Target, an LLM-partnered FMN reductase of the CE1759 family from Corynebacterium: MRSLVIVTAGLSTPSTTRALADTLSTATSAHLHARGDEAQVTVIELRQLAAELALAMTDWLAPTPLLDAAKESLIAADGLIAVSPVFQGSYSGLFKMFFDTLDPHALDGLPTLIAATGGSHRHALVLDYALRPLLNYLHATVVPTGVYQAAEELAAAPEVANPALAARIDRASGELTDLMAARHMHSVL

Starting binder, a 123-residue nanobody: QVQLQESGGGLVQPGGSLRLSCAASGFTLRVYRMNWVRQAPGEGREWVSSIITRRGDTYYADSVKGRFTIARDNVKNTLYLLMDSLKSDDTAVYYCARSNLGGDEFNEGLASWGQGTQVTVSS

Folding the sequences together gives this model.
């Protein structure tokens, strides 16, 4: 049994960012199952934490029980899928705020898949210029393949919209699963 | 309400030992970096020790390395500072503090919520 945590910063209902996160989670769970293992999936929707994230930064005496529970799941995780919409050419504000509340070593050695959703394929480099540097600073082991999904692809159903996207999802999920299978309890320093 | 309450200080002779406790309420200790800081009379606060999340690695100021041990008990939600080989320079009020943000500077995002506990080392 492996603990797989999904962090998603989508804002709408339904959320295209959450839909991509769910697709990646399903693909990763399928890869784990093929290895004779199982995933216990925990989804952290950051919009549900927005008030507590603001409190964590502005009122240091306020209790943040939902944020604390999310941190507990992440600390115990065997793998992470982190997905953000592109806002203003970068990850969302909620995405950054969540990671700002973590100790710099909280993700040491954690196998991590990064992904983003945006309006235009021109923003695909956000993975390498924004998301990857953030997760690397936190010492996560980010898999080589990141996943970007553009809005023109989202106009059709995500599963059938682009065979290249589907292959990339399978590749990234496989890379994450390989690291999760090889991982011992994290060690660092 | 988030609260931290320090206890366990006292008067000891040089070379003595003490164990400080910090009871936490309103949050779970293990998901935060936790710290001990101290303030001697007429001086600013000095960082003493930290314990980080996930693996529980510990860090110490050079002045206390090898003599002090930070520990936590997740069942009791309590932070400890085990102090051995105490010196007169260790005389201070000791505070526990939570790191609320992931900044590298220990003065940023630290808070003390209690009155501290006095440690006095004198012959």
């Amino acid at each position: 049994m492996r603990s797989l945590v999904i962090v998603t910063a989508g804002l709408s209902t339904p959320s295209t960012t959450r839909a991509l996160a769910d697709t990646l989670s399903t693909a990763t769970s399928a890869h784990l199952h093929a290895r004779g293992d199982e995933a216990q999936v925990t989804v952290i929707e950051l919009r549900q934490l927005a008030a507590e994230l603001a409190l964590a930064m502005t009122d240091w005496l306020a209790p943040t029980p939902l944020l604390d529970a999310a941190k507990e799941s992440l600390i115990a995780a065997d793998g992470l899928i982190a997905v953000s919409p592109v806002f203003q050419g970068s990850y969302s504000g909620l995405f950054k705020m969540f990671f700002d509340t973590l100790d710099p070593h909280a993700l040491d050695g954690l196998p991590t898949l990064i992904a983003a959703t945006g309006g235009s394929h021109r923003h695909a480099l956000v993975l390498d210029y924004a998301l990857r540097p953030l997760l690397n600073y936190l010492h996560a082991t980010v898999v080589p393949t990141g996943v970007y999904q553009a809005a023109e692809e989202l106009a059709a159903a995500p599963e059938v919209a682009n065979p290249a996207l589907a292959a990339r999802i399978d590749r990234a999920s496989g890379e994450l699963t390989d690291l999760m299978a090889a991982r011992h309890m994290h060690s660092v320093l | 309400q988030v609260q931290l309450q320090e206890s366990g200080g006292g008067l000891v002779q040089p070379g003595g030992s003490l164990r400080l406790s910090c009871a936490a309420s309103g949050f779970t200790l293990r998901v935060y970096r936790m710290n001990w800081v101290r303030q001697a009379p007429g001086e600013g606060r000095e960082w003493v020790s930290s314990i980080i999340t996930r693996r529980g690695d510990t860090y110490y100021a050079d002045s206390v390395k090898g003599r002090f041990t930070i520990a936590r008990d997740n069942v009791k939600n309590t932070l400890y500072l085990l102090m051995d080989s105490l010196k007169s320079d260790d005389t201070a009020v000791y505070y526990c503090a939570r790191s609320n943000l992931g900044g590298d500077e220990f003065n940023e995002g630290l808070a003390s919520w209690g009155q501290g506990t006095q440690v006095t080392v004198s012959s």

The site combines helix and loop. The binder's CDR1 lies against the target helix bearing D68, K71 and E72, while CDR2 reaches I75 and the loop from D103 to D108. CDR3 meets target M57, W60, D100 and Y137, and the framework touches target L61. Numbering runs sequentially along each chain, following no antibody scheme. All structures here are computed, and effects on binding are judged from those models, with nothing measured. Each variant is built on the best design so far, the incumbent, and compared with it.

What does G103S do in CDR3, where the glycine has no steady contact with the target?

Prediction: The variant is predicted to bind better and becomes the incumbent. The serine only grazes target P104, so the benefit may come from making the loop less flexible.

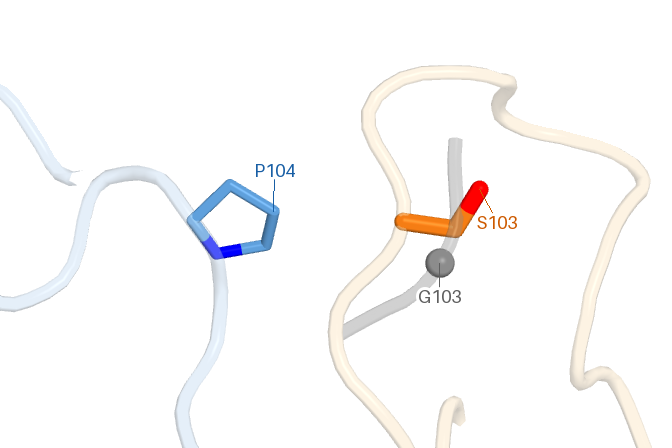
G103S beside target P104, with the old side chain in gray, the new in orange and target residues in blue. These views use one predicted model apiece and draw its polar contacts as dashes; some don't hold up in repeat predictions, and the text doesn't count them.

Binder S99, also in CDR3, has no lasting target contact either. What follows from S99D?

Prediction: Much tighter binding is predicted, and the mutation is kept. The aspartate finds no target partner, but contacts shift elsewhere. Binder T28 now rests on target D68 and hydrogen-bonds to it through its backbone, binder L110 replaces A111 against target W60, and binder V31 leaves target I75. The effect seems indirect, perhaps a change in how the loops sit.

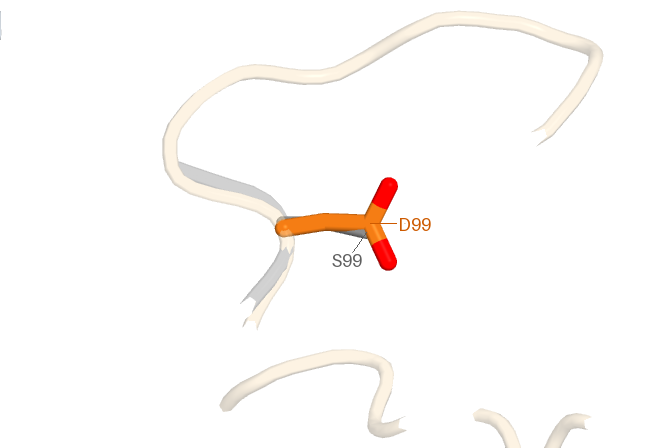
S99D, with no target residue close enough to draw.

How does G56A fare, at a CDR2 glycine that makes no steady contact?

Prediction: Predicted binding is about the same, so the incumbent stays. The added methyl group finds nothing on the target to rest against.

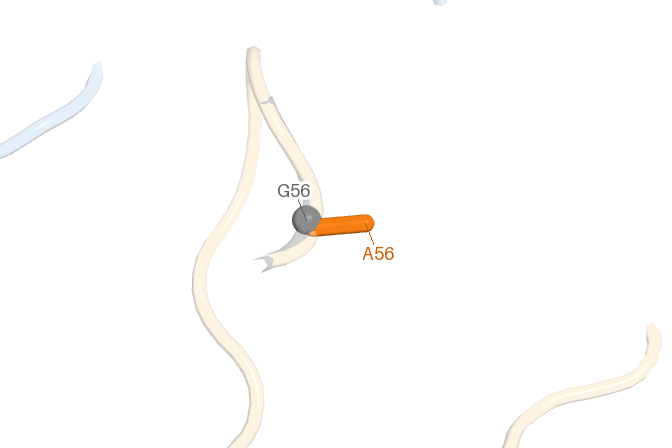
G56A, with no target residue within drawing range.

Binder I52 in CDR2 leans on target H105. What happens with I52T?

Prediction: This variant is predicted to bind about as well as the incumbent and is not kept. Threonine still meets H105, suggesting that a large hydrophobic group is unnecessary here. Binder R33 and R55 gain contacts with target P104 and D108, respectively, but binder D57 nears the like charge of D108, and binder L110 leaves target W60.

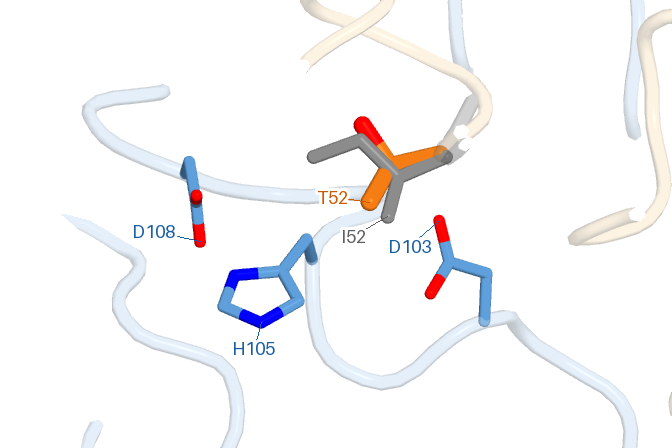
I52T with target D103, H105 and D108.

What about N100Y, at the CDR3 asparagine that lies against target W60?

Prediction: The variant is predicted to bind far worse. Tyrosine touches target A56 and M57 as well as W60, but binder L110 loses its hold on W60. The ring may crowd the area and disturb the seating of CDR3.

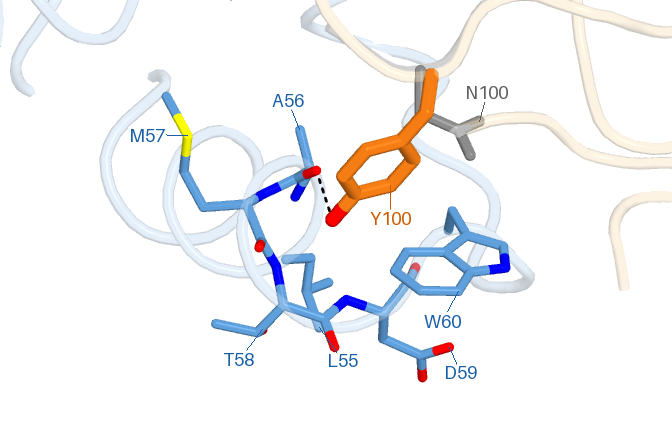
N100Y with the target stretch from L55 to W60.

Binder V31 in CDR1 nestles against target D68, K71 and E72. What does V31I change?

Prediction: Weaker binding is predicted, and valine stays. Isoleucine also reaches target I75, and binder D104 settles against target Y137. However, binder T28 loses target D68, and binder R98 loses its hydrogen bond to the backbone of target W60. Even one extra carbon may shift the binder on the helix.

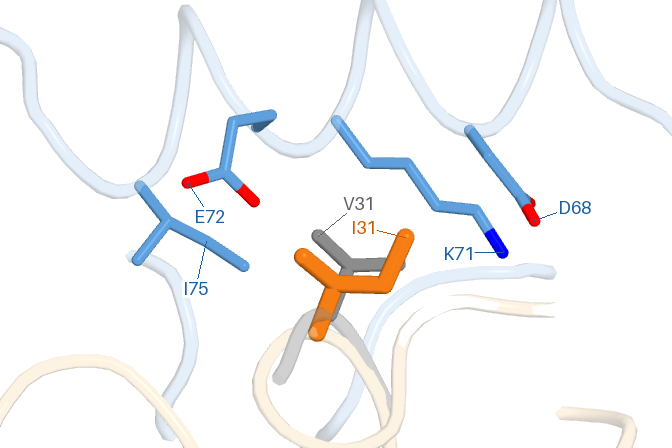
V31I with target D68, K71, E72 and I75.

Its neighbor R30 forms a salt bridge with target E72. How does R30L compare?

Prediction: Binding is predicted to be essentially unchanged, and arginine is retained. Leucine gives up the salt bridge and lies against target E72 and I75, so hydrophobic contact may make up for the charge pair.

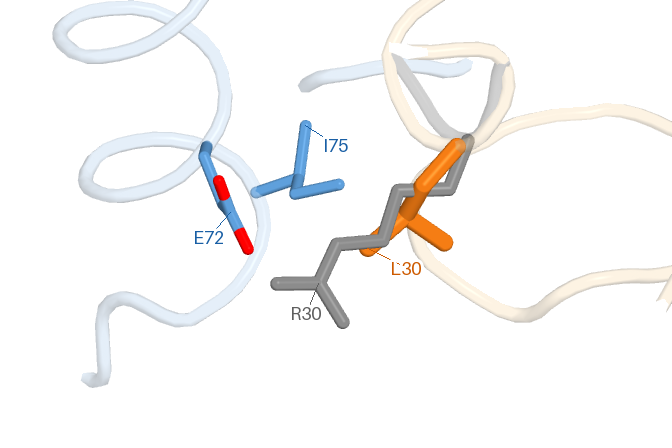
R30L with target E72 and I75.

What comes of I52N/G56A in CDR2, where the isoleucine touches target H105 and the glycine has no steady partner?

Prediction: The pair is predicted to bind more tightly, and both mutations enter the incumbent. Asparagine keeps the H105 contact, while alanine remains without one. Binder R30 gains target I75 and binder R55 gains target D108, although binder D57 also approaches that acid. Since G56A alone made no clear difference, the gain may come from I52N or from the combination.

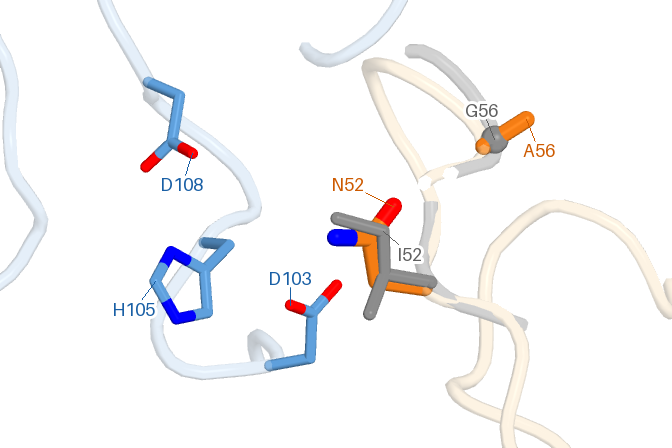
I52N/G56A with target D103, H105 and D108.

Binder R54 in CDR2 hydrogen-bonds to the backbone of target I75, A77 and D108, and lies against target I75, A106, L107 and L110, near the like charge of R183. What does R54W do?

Prediction: It is predicted to bind more weakly. Tryptophan touches only target A106 and D108, and the hydrogen bonds disappear. Binder T53 and R55 also lose their packing against target I75 and D108. Arginine can donate to several backbone carbonyls at once, which probably outweighs any repulsion from R183.

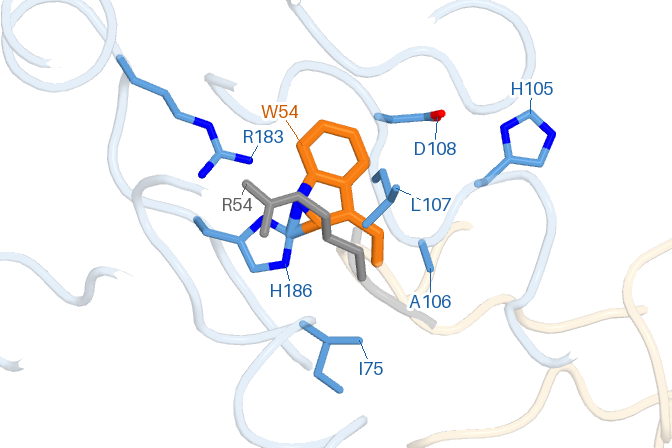
R54W with target I75, H105 to D108, R183 and H186.

Binder N100 still rests on target W60. How does N100Y behave in the present incumbent?

Prediction: The variant is predicted to bind worse. Tyrosine contacts target A56 and W60, and binder S112 gains a hydrogen bond to the W60 backbone, but binder L101 loses target T101. In both backgrounds the ring costs another CDR3 contact, which suggests it is too bulky.

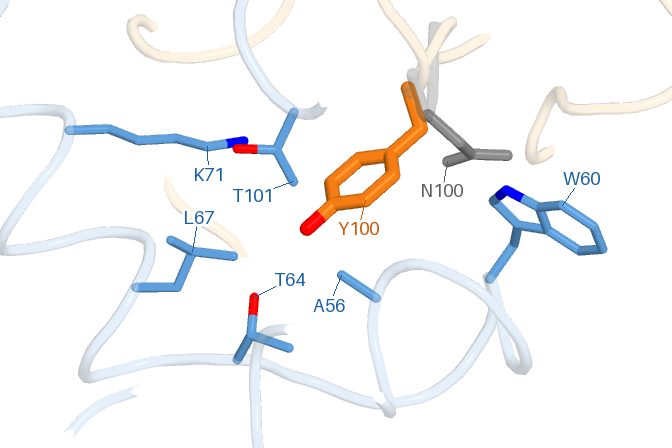
N100Y with target A56, W60, T64, L67, K71 and T101.

What if V31R puts a positive charge where valine meets target D68, K71 and E72?

Prediction: Far weaker binding is predicted. Arginine forms a salt bridge with E72 but no longer sits against D68 or K71. Binder T28 loses target D68, and binder R30 loses target I75. One charge pair apparently cannot replace a close fit along the helix.

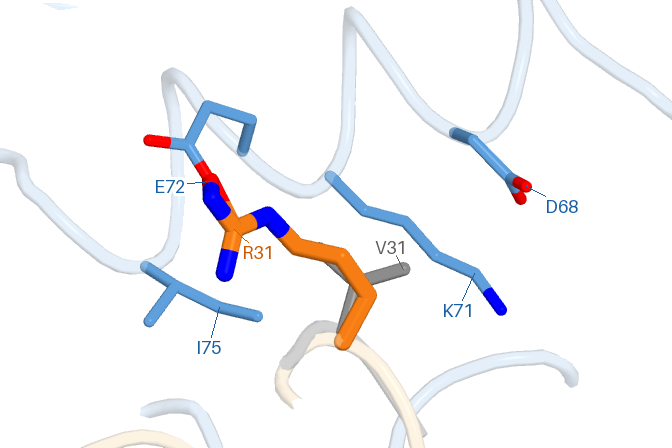
V31R with target D68, K71, E72 and I75.

Binder A111 in CDR3 only brushes target W60. What is the effect of A111M?

Prediction: The variant is predicted to bind much as before, so alanine stays. The longer methionine still just skims W60. Binder D104 gains packing against target Y137 while binder R30 loses target I75, and these shifts may offset each other.

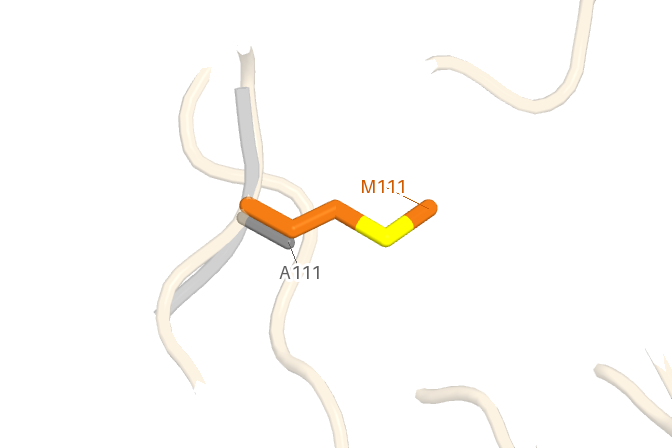
A111M, with no target residue near enough to show.

In CDR2, R55 lies against target D108, and in CDR3, G102 shares a backbone hydrogen bond with target D100. What does R55H/G102E bring?

Prediction: Together they are predicted to bind worse, and neither is kept. Histidine makes only glancing contact with target D108 and R183. Glutamate preserves the backbone bond, touches target P104 and hydrogen-bonds to target Y137. Binder R30 and L101 lose target I75 and T101, respectively. This variant alone cannot show which mutation is responsible.

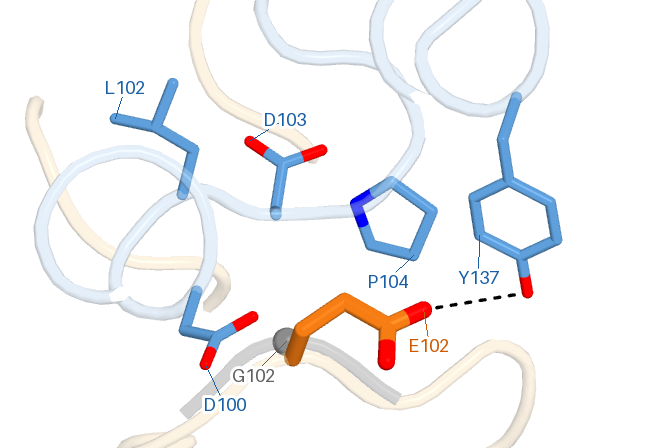
The G102E mutation of the pair, with target D100, L102, D103, P104 and Y137.

How does V31F fare, with an aromatic ring replacing the valine against target D68, K71 and E72?

Prediction: This variant is predicted to bind far more weakly. Phenylalanine keeps those contacts and adds target I75, but binder T28 and R30 lose their packing on D68 and I75. Every larger residue tried here loosens T28, which points to limited room.

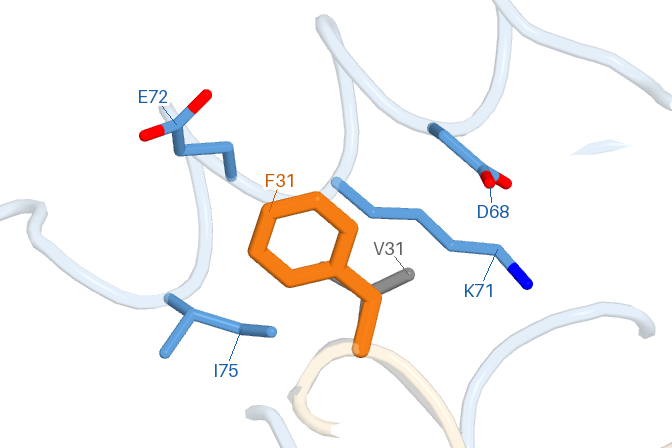
V31F with target D68, K71, E72 and I75.

What does G102E do alone, at the glycine whose backbone bonds to target D100?

Prediction: It is predicted to bind worse, and glycine stays. Glutamate touches target P104, but the backbone bond is lost. That bond survived in R55H/G102E, so its loss cannot explain both results. Both variants separate binder L101 from target T101, perhaps because a larger, acidic residue near target D100 and D103 displaces the loop.

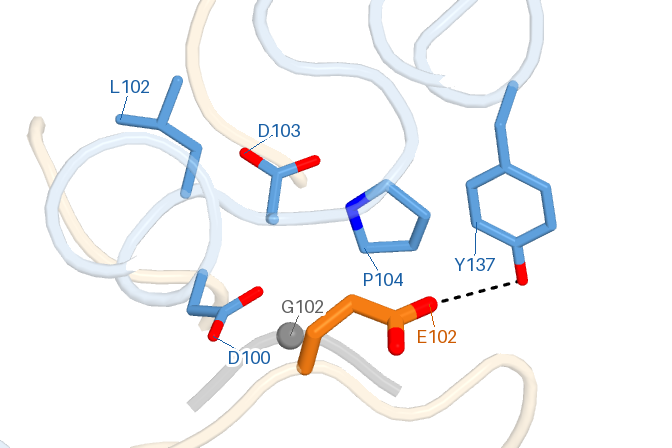
G102E with target D100, L102, D103, P104 and Y137.

The best design overall carries I52N/G56A/S99D/G103S and is predicted to bind far better than the starting nanobody, with a confidently modelled interface.

Its sequence: QVQLQESGGGLVQPGGSLRLSCAASGFTLRVYRMNWVRQAPGEGREWVSSINTRRADTYYADSVKGRFTIARDNVKNTLYLLMDSLKSDDTAVYYCARDNLGSDEFNEGLASWGQGTQVTVSS

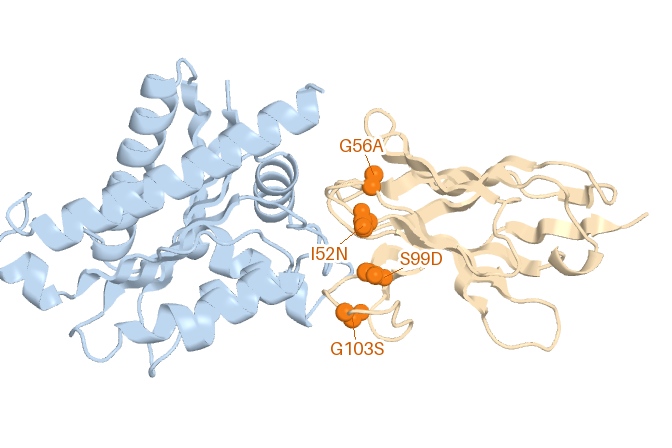
The whole final complex, with the target in pale blue, the binder in pale orange and side chains that differ from the start as orange spheres.

What does this target want from a binder?

Along the target helix from D68 to I75, the predictions favor a compact valine at binder position 31, with T28 and Y32 hydrogen-bonding to target D68. Position 30 accepts arginine or leucine. In CDR2 they favor R54 for its bonds to the target backbone, alongside T53 on target D103 and the N52/A56 pair, whose asparagine meets target H105.

In CDR3 they favor a modest side chain such as N100 on target W60, hydrophobic L101 on target M57 and T101, and glycine at 102 against target D100, with binder D104 bonding to target Y137. Binder D99 and S103 improve predicted binding with little or no direct contact, probably by shaping the loop.

The predictions argue against larger residues at binder position 31, tryptophan at 54, tyrosine at 100 and glutamate at 102. Each makes new contacts at the expense of existing ones.